# Fitting a minibinder to an RNase H-like domain

Burying a greasy side chain is usually favorable, but burying a polar one costs energy unless it finds a partner. This site presents both: a largely nonpolar helix lies beside strands that mix hydrophobic, hydrogen-bonding and charged groups. The target is a reverse transcriptase RNase H-like domain-containing protein from the Closterium peracerosum-strigosum-littorale complex, and the binder is a helical protein of 64 residues. Every structure and binding effect described here is computed, not measured.

Target sequence: MSPPVLRISDPNRPYEFVTDVSDIAIGAVLLKDFGDGLQPVAYESRKLQGAEKNYAVHDKEMLAIVHAFKTWRCCLTGADVTVRTDHKSLQYLRAQPNLNPRQIRWLDFLESNFHYTITYKRGANNIADALTRPTVHTAAILIAQSNPLLT

Starting binder: QDNLTPKEFDEYFNHLLRGIDFAYKYFGLDKKEVGEVIVEYLKNRYSKDSGYYKVAEKLEKELQ

Structure prediction before any mutation:
């Protein structure tokens, strides 16, 4: 009998996160709705390491998603997760015909462990969702307290 | 205390810069304002001998 009975996905426990990627780093912000709109609750960033620096852009974007799920696994297992990306093709990841072995392993990891949807969002300066907009003070403290040196 | 190796110093400093960028990109928050609050937070939390205080000093210079 599968253990998921005690760890069934809870559609009333939604999380969202937004990823971003540069040539040298990946990052994500975890968002949660406490009843009054989405609020940032965690921030993660890390440098690309070793072979990751040479990944194609699509693979770096997918890596950011996988890394976010690994970083916040304890919160996201059993939750309904919306992943927001500014890379349109990731919405159709499950349907792409020519996945390389790395992408297949990452997809298997995500599909085996999480309930999620990938949605496209336009990039910077999205102010249309004022309910997810934290104060300057709240954002600053979250950033400072999200110390990557403390694992 | 909170001494940072040069590698750790750079890692945390760049983490702060990336966080400030995220706040601007996704929440429309002014980078200088967010950065100034981070500086104040770190300087109030850590002594001047701390690597984290020194990170705050570097960030403060970058915001000018």
């Amino acid at each position: 009998m599968s253990p998921p009975v005690l760890r069934i996905s809870d559609p009333n426990r939604p999380y969202e996160f937004v990823t971003d990627v540069s040539d040298i780093a990946i990052g994500a912000v975890l968002l949660k709705d406490f009843g009054d709109g989405l609020q940032p609750v965690a921030y993660e960033s890390r440098k690309l390491q070793g072979a990751e620096k040479n990944y194609a852009v699509h693979d770096k974007e997918m890596l950011a998603i996988v890394h976010a799920f690994k970083t916040w696994r304890c919160c996201l297992t059993g939750a309904d997760v919306t992943v927001r990306t500014d890379h349109k093709s990731l919405q159709y990841l499950r349907a792409q015909p020519n996945l390389n072995p790395r992408q297949i392993r990452w997809l298997d990891f995500l599909e085996s462990n999480f309930h999620y949807t990938i949605t496209y969002k336009r990039g910077a300066n999205n102010i249309a969702d004022a309910l997810t907009r934290p104060t300057v003070h709240t954002a600053a403290i979250l950033i400072a307290q999200s110390n990557p040196l403390l694992t | 205390q909170d001494n940072l190796t040069p590698k750790e110093f750079d890692e945390y400093f760049n983490h702060l810069l990336r966080g400030i960028d995220f706040a601007y990109k996704y929440f429309g928050l002014d980078k200088k304002e967010v950065g100034e609050v981070i500086v104040e937070y770190l300087k109030n939390r850590y002594s001047k001998d701390s690597g984290y205080y020194k990170v705050a000093e570097k960030l403060e210079k970058e915001l000018q």

Mutations are always in the binder. Each design is made from and compared with the parent sequence, meaning the best one so far.

## 1. What does L16P + A23M do in the first helix?

Prediction: The design ranks higher and becomes the parent sequence. A23 only grazes target A139 and I143, whereas the longer M23 rests against both. P16 gives up most of leucine's contact with target I143. Since proline also tends to strain helices, methionine filling a nonpolar gap is the likelier benefit, though the two are not tested separately.

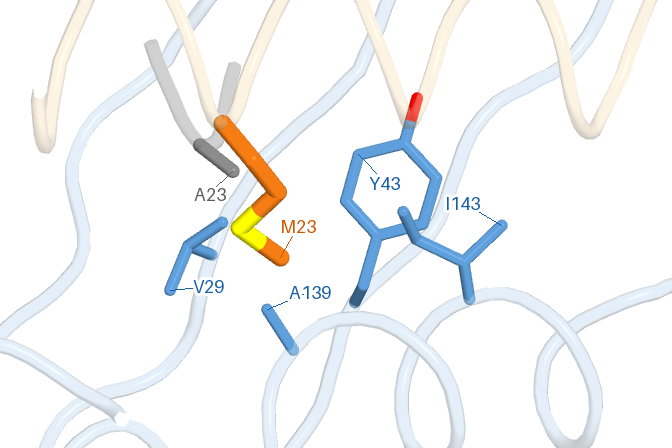
A23M near target V29, Y43, A139 and I143, with the old side chain gray, the new orange and the target blue. These views use one predicted model apiece and draw its polar contacts as dashes; some don't hold up in repeat predictions, and the text doesn't count them.

## 2. How does E8A + G19H fare?

Prediction: It ranks far lower, with no reliable binding arrangement. In the parent, E8 touches target L149 and the G19 backbone hydrogen-bonds to target Y43. Glycine allows a close approach that a histidine ring may obstruct.

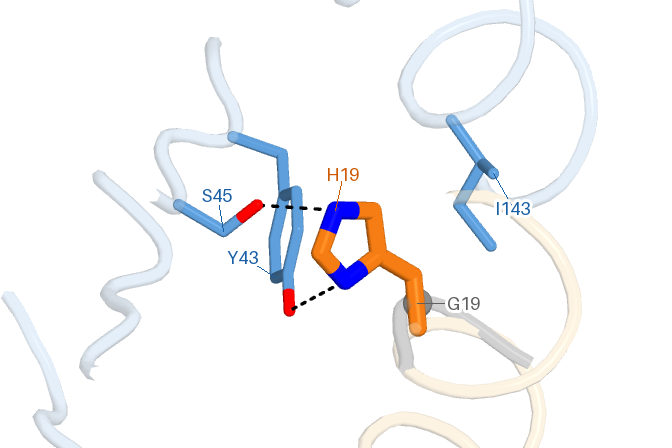
G19H near target Y43, S45 and I143.

## 3. What follows from I20Q + L29Y?

Prediction: Binding is predicted to be much weaker, and the binder's position becomes uncertain. I20 only brushes target I143, while the loop residue L29 lies against target R133 and V136. Both replacements bring polar groups to nonpolar positions, and tyrosine adds bulk.

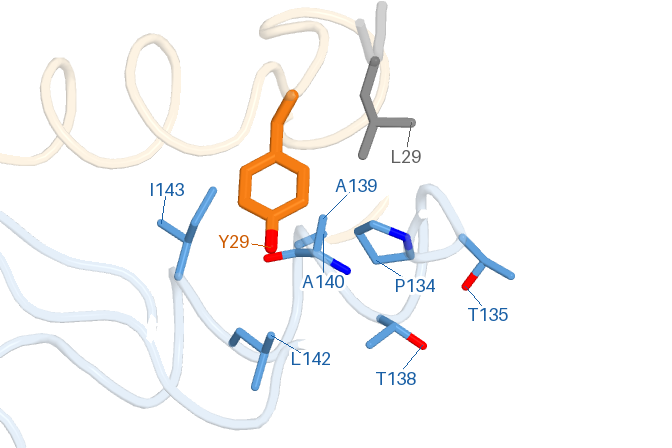
L29Y overlaid on the parent pose, near target P134, T135 and A139.

## 4. What happens with Y12Q + M23R + Y46H?

Prediction: The design ranks far worse and yields no trustworthy complex. Y12 had contacted target N147 and L149, while Y46 had no lasting partner. Arginine at 23 would place a charge against nonpolar target A139 and I143, a plausible cost, though losing the Y12 ring could also matter.

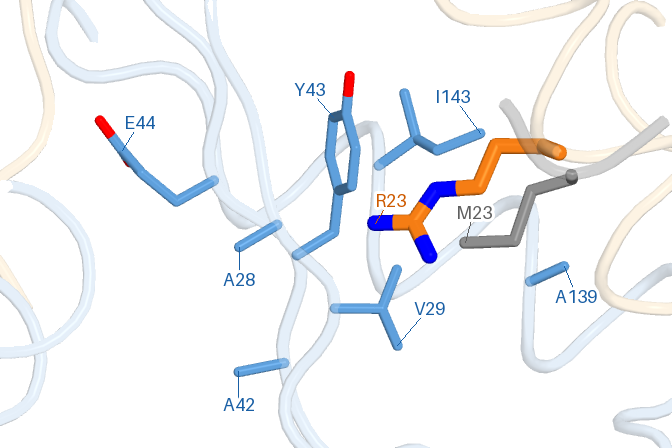
M23R overlaid on the parent pose, near target Y43, A139 and I143.

## 5. How does the second helix take E33L + V34Y?

Prediction: This pair ranks much lower, without a dependable pose. Both original residues touch target V136, and V34 also meets target A140. Alanine's tiny side chain lets the helices sit close, probably leaving little room for tyrosine.

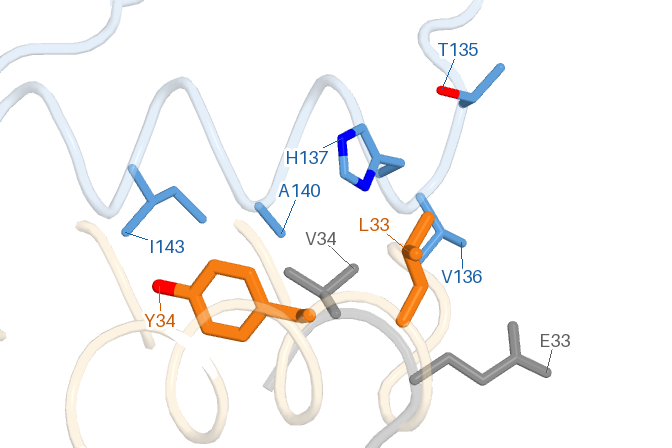
V34Y and E33L overlaid on the parent pose, near target V136 and A140.

## 6. What comes of F22Y + Y26L?

Prediction: The design is predicted to bind far more weakly. F22 had covered target V18, T19, D20, A28 and V29, while Y26 touched target V18 and hydrogen-bonded to the T19 backbone. The binder moves, and neither replacement keeps a stable contact. Adding a hydroxyl at one position and removing it at the other may mismatch both.

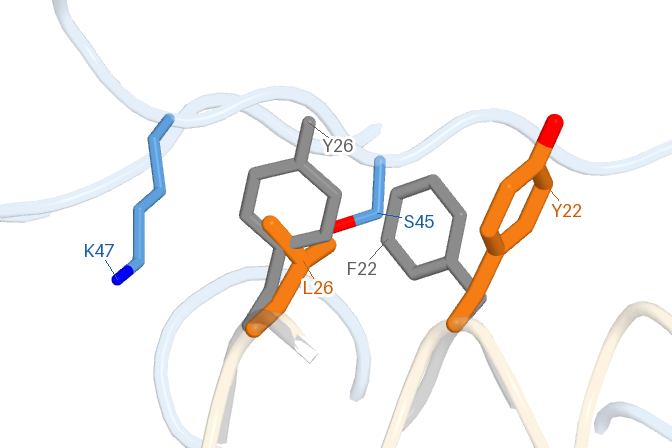
F22Y and Y26L near target S45 and K47, with the old binder overlaid on the new pose.

## 7. Where does Y24F + L29W + I38R rank?

Prediction: Far below the parent, with its placement unresolved. Y24 has no persistent target contact to lose. Tryptophan may overfill L29's place beside target V136, and arginine brings charge to where I38 met nonpolar target A140 and I143.

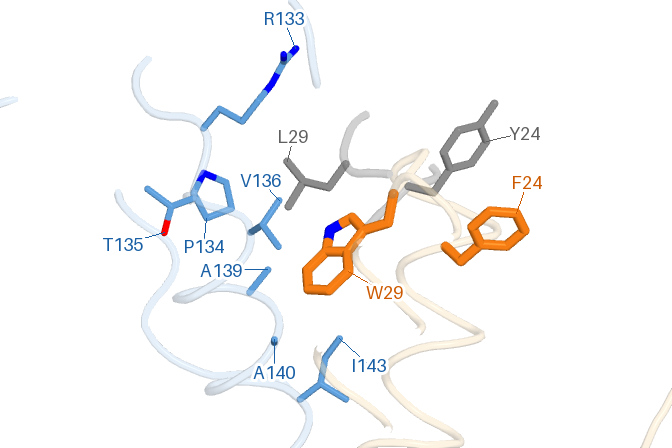
L29W and Y24F overlaid on the parent pose, near target R133, P134 and V136.

## 8. What is the effect of M23V + L29D?

Prediction: Much weaker binding is expected, and no convincing pose emerges. Valine lacks methionine's reach toward target A139 and I143. Aspartate could in principle pair with target R133, but it removes the leucine that covered target V136. Both changes plausibly reduce hydrophobic burial.

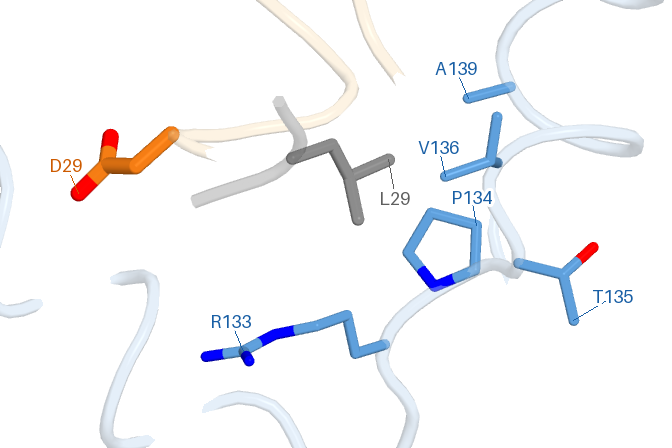
L29D overlaid on the parent pose, near target R133, P134 and V136.

## 9. What does V34T + I38V change?

Prediction: The design ranks far worse. V38 still reaches target A140 and I143, but T34 keeps only A140, losing V136. Elsewhere, binder H15 and R18 lose hydrogen bonds to target S146 and S45, while binder F22 and F27 gain contacts. Even modest changes in size and polarity here seem to unsettle the wider interface.

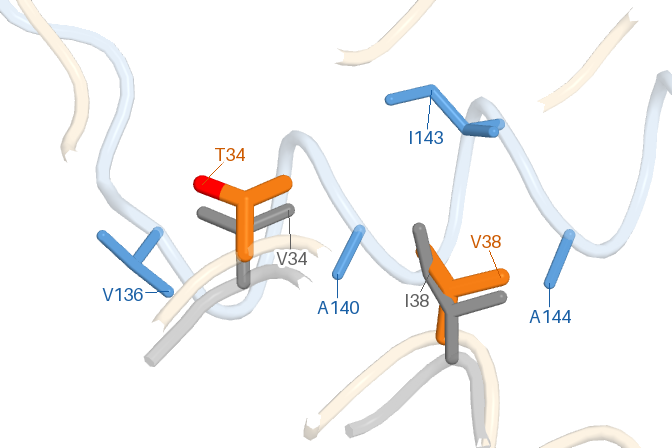
I38V and V34T near target V136, A140 and I143.

## 10. How does E11D + L42I compare?

Prediction: It ranks better, and both mutations are carried forward. E11 merely touches target K47, while the shorter D11 forms a salt bridge with it, as binder D10 loses its own. Position 42 has no regular target contact either way, but binder Y52 now meets target L149. Better charge pairing may help, though an indirect contribution from I42 remains possible.

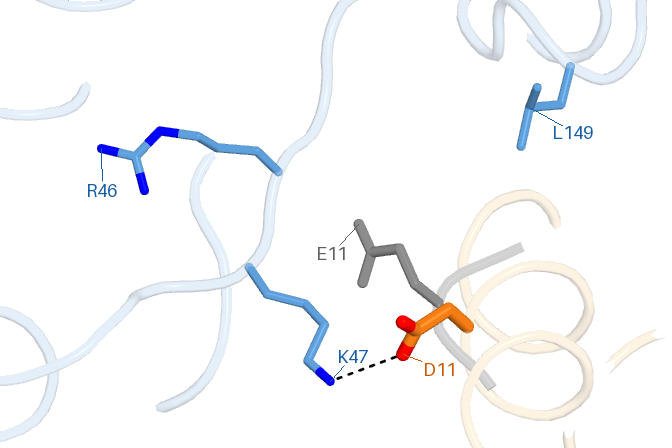
E11D near target R46, K47 and L149.

## 11. What happens with E8Q + H15V?

Prediction: This design ranks much lower. Position 8 has no stable target partner before or after. H15 had touched target S45 and hydrogen-bonded to target S146, whereas V15 only skims target Y43, I143 and S146. In this setting, valine apparently gives up a polar bond without gaining close packing.

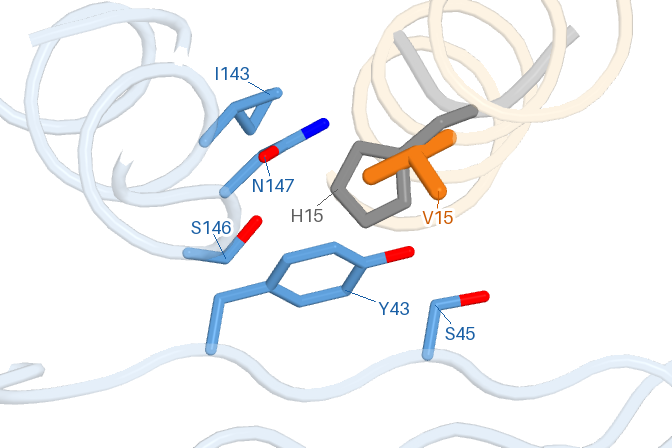
H15V near target Y43, S45 and S146.

## 12. How does H15V + Y26H + Y41F fare?

Prediction: It ranks far worse, and its binding mode is uncertain. The mutations remove the groups behind H15's hydrogen bond to target S146 and Y26's to the target T19 backbone. They also strip the hydroxyl from Y41, which lies against target I141 and A144. Without a reliable structure, the cause cannot be assigned.

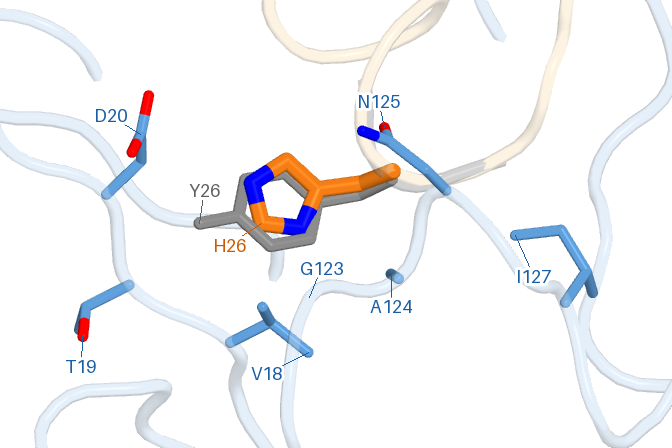
Y26H overlaid on the parent pose, near target V18, T19, D20 and A124.

## 13. What follows from M23A + V37L?

Prediction: The pair is predicted to bind much more weakly, with no settled pose. Alanine cannot span M23's contacts with target Y43, A139 and I143, and leucine may crowd V37's place against target H137 and A140. The result fits a useful role for methionine without isolating it.

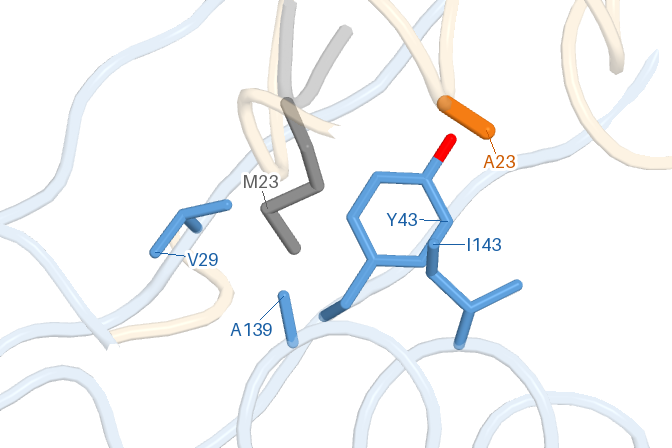
M23A overlaid on the parent pose, near target Y43, A139 and I143.

## 14. What does I42L + R45K do?

Prediction: The design falls far lower in rank. Neither binder position holds a lasting target contact, before or after. Binder M23 loses target Y43 and binder Y52 loses target L149, but the contacts do not explain so large an effect from such conservative changes.

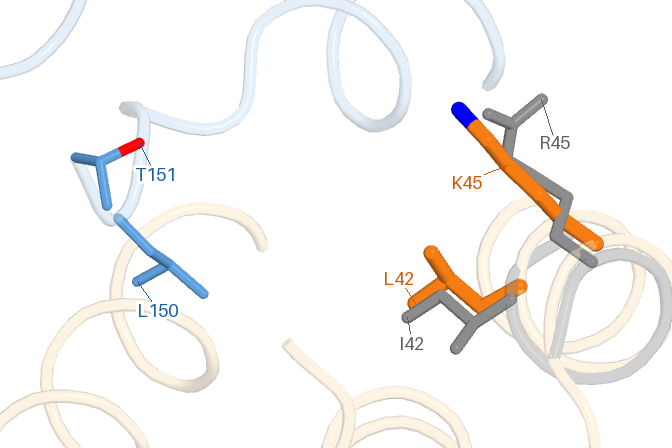
R45K and I42L with target L150 and T151.

## 15. Where does F22H + E33Y rank?

Prediction: Far lower, and the complex cannot be modelled with confidence. F22 spreads over a broad patch including target A28, V29 and Y43, which a smaller, more polar ring probably covers poorly. Tyrosine also adds bulk where E33 met target V136.

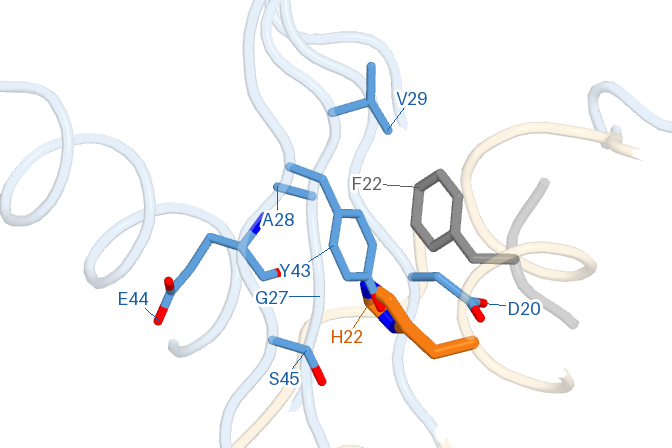
F22H overlaid on the parent pose, near target D20, A28, V29 and Y43.

## 16. What comes of E33L + V34R?

Prediction: Binding is expected to weaken greatly, and no credible arrangement appears. Arginine is long and charged, an unlikely match for V34's place against target V136 and A140. Design 5 also contains E33L, however, so that mutation could contribute to both results.

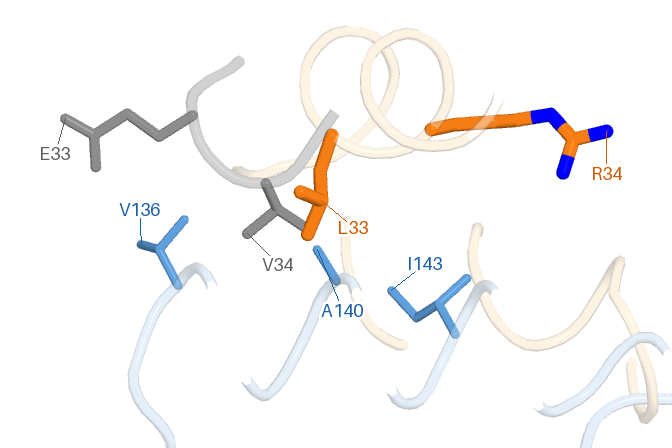
V34R and E33L overlaid on the parent pose, near target V136, A140 and I143.

## 17. How do the loops take G28Y + Y46V?

Prediction: The design ranks much worse. G28's backbone hydrogen bond to target R133 gives way to a tyrosine contact with the same residue, and the binder repositions. Position 46 still lacks a consistent target partner. Glycine may permit a turn that tyrosine strains.

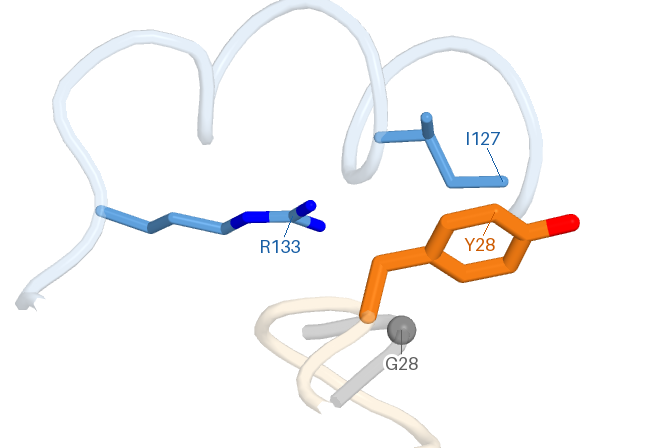
G28Y near target I127 and R133.

## 18. What is the effect of H15V + P16I + Y26H?

Prediction: The design ranks far higher and becomes the parent sequence. The binder settles into a new position. I16 presses against target I143, which proline only grazed, and V15 fits against target Y43, S146 and P148. H26 exchanges tyrosine's bond to the target T19 backbone for hydrogen bonds to target D20 and S45, and touches target A25 and I26. Binder D11 loses its salt bridge to target K47.

Design 12 shares H15V + Y26H, but keeps P16 and adds Y41F. The pair's value therefore seems to depend on context: isoleucine at 16, tyrosine at 41, or both.

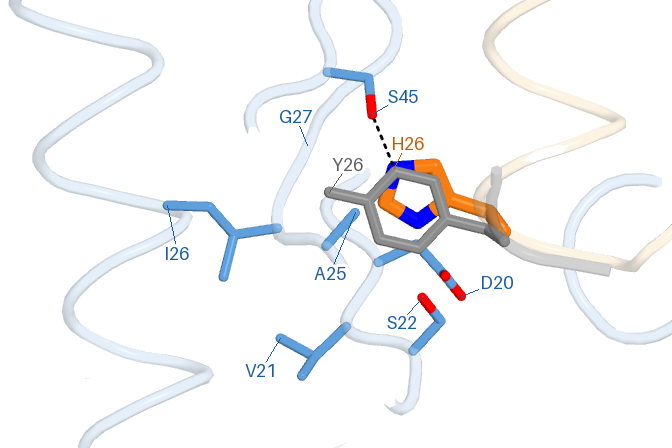
Y26H near target D20, A25, I26 and S45, with the old binder overlaid on the new pose.

## 19. What happens with I16P + E33N + V34L?

Prediction: It ranks far below the parent, with no dependable placement. Proline replaces the isoleucine against target I143 and may distort the first helix. Asparagine and leucine reshape the surface facing target V136 and A140. Any of these could contribute.

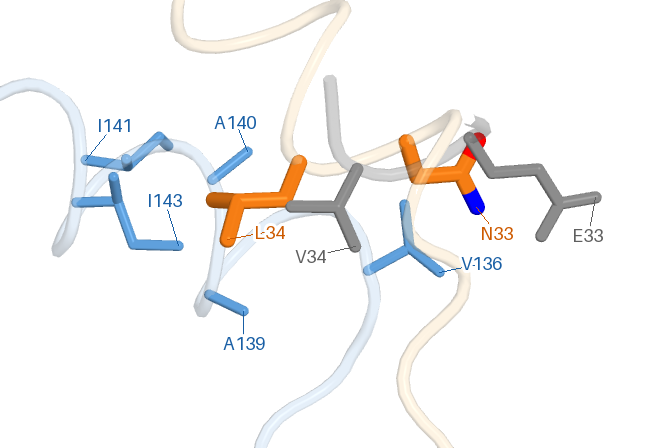
V34L and E33N overlaid on the parent pose, near target V136, A140 and I143.

## What does this target want from a binder?

Design 18 is the best overall. It carries E11D + H15V + L16I + A23M + Y26H + L42I, ranks far above the start and has a confidently predicted interface.

Final binder: QDNLTPKEFDDYFNVILRGIDFMYKHFGLDKKEVGEVIVEYIKNRYSKDSGYYKVAEKLEKELQ

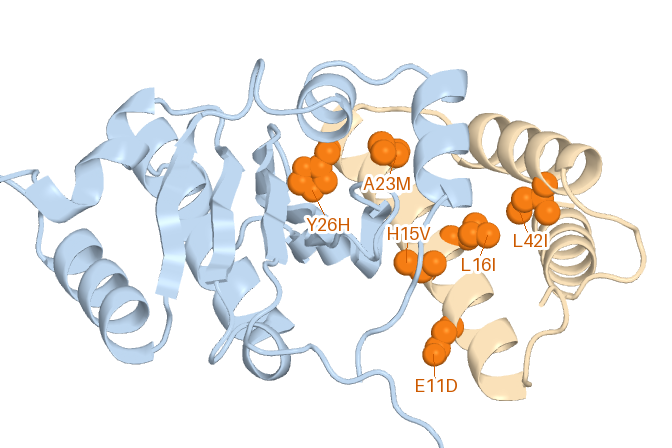
The final complex, target pale blue and binder pale orange, with side chains that differ from the start as orange spheres.

Along the target's helix, the predictions favor closely fitted nonpolar side chains. Binder I16 and I38 cover target I143, M23 reaches target P134 and A139, and L29 meets target V136. Compact V34 and V37 face target A140. Binder tyrosines add polar anchors, Y12 to the target A144 backbone and Y41 to target Q145.

Across the strands, they favor binder F22 over target A28, V29 and Y43, and H26 hydrogen-bonded to target D20 and S45. Binder R18 pairs with target E44. V15 and H26 are favored as a set with I16 and Y41, so they should not be assumed to work alone.

The predictions argue against charge at binder positions 23, 29, 34 and 38, extra bulk at 29, 34 and 37, shorter side chains at 23, and large replacements for G19 and G28. Because every design changes several residues, these preferences remain inferences from combinations.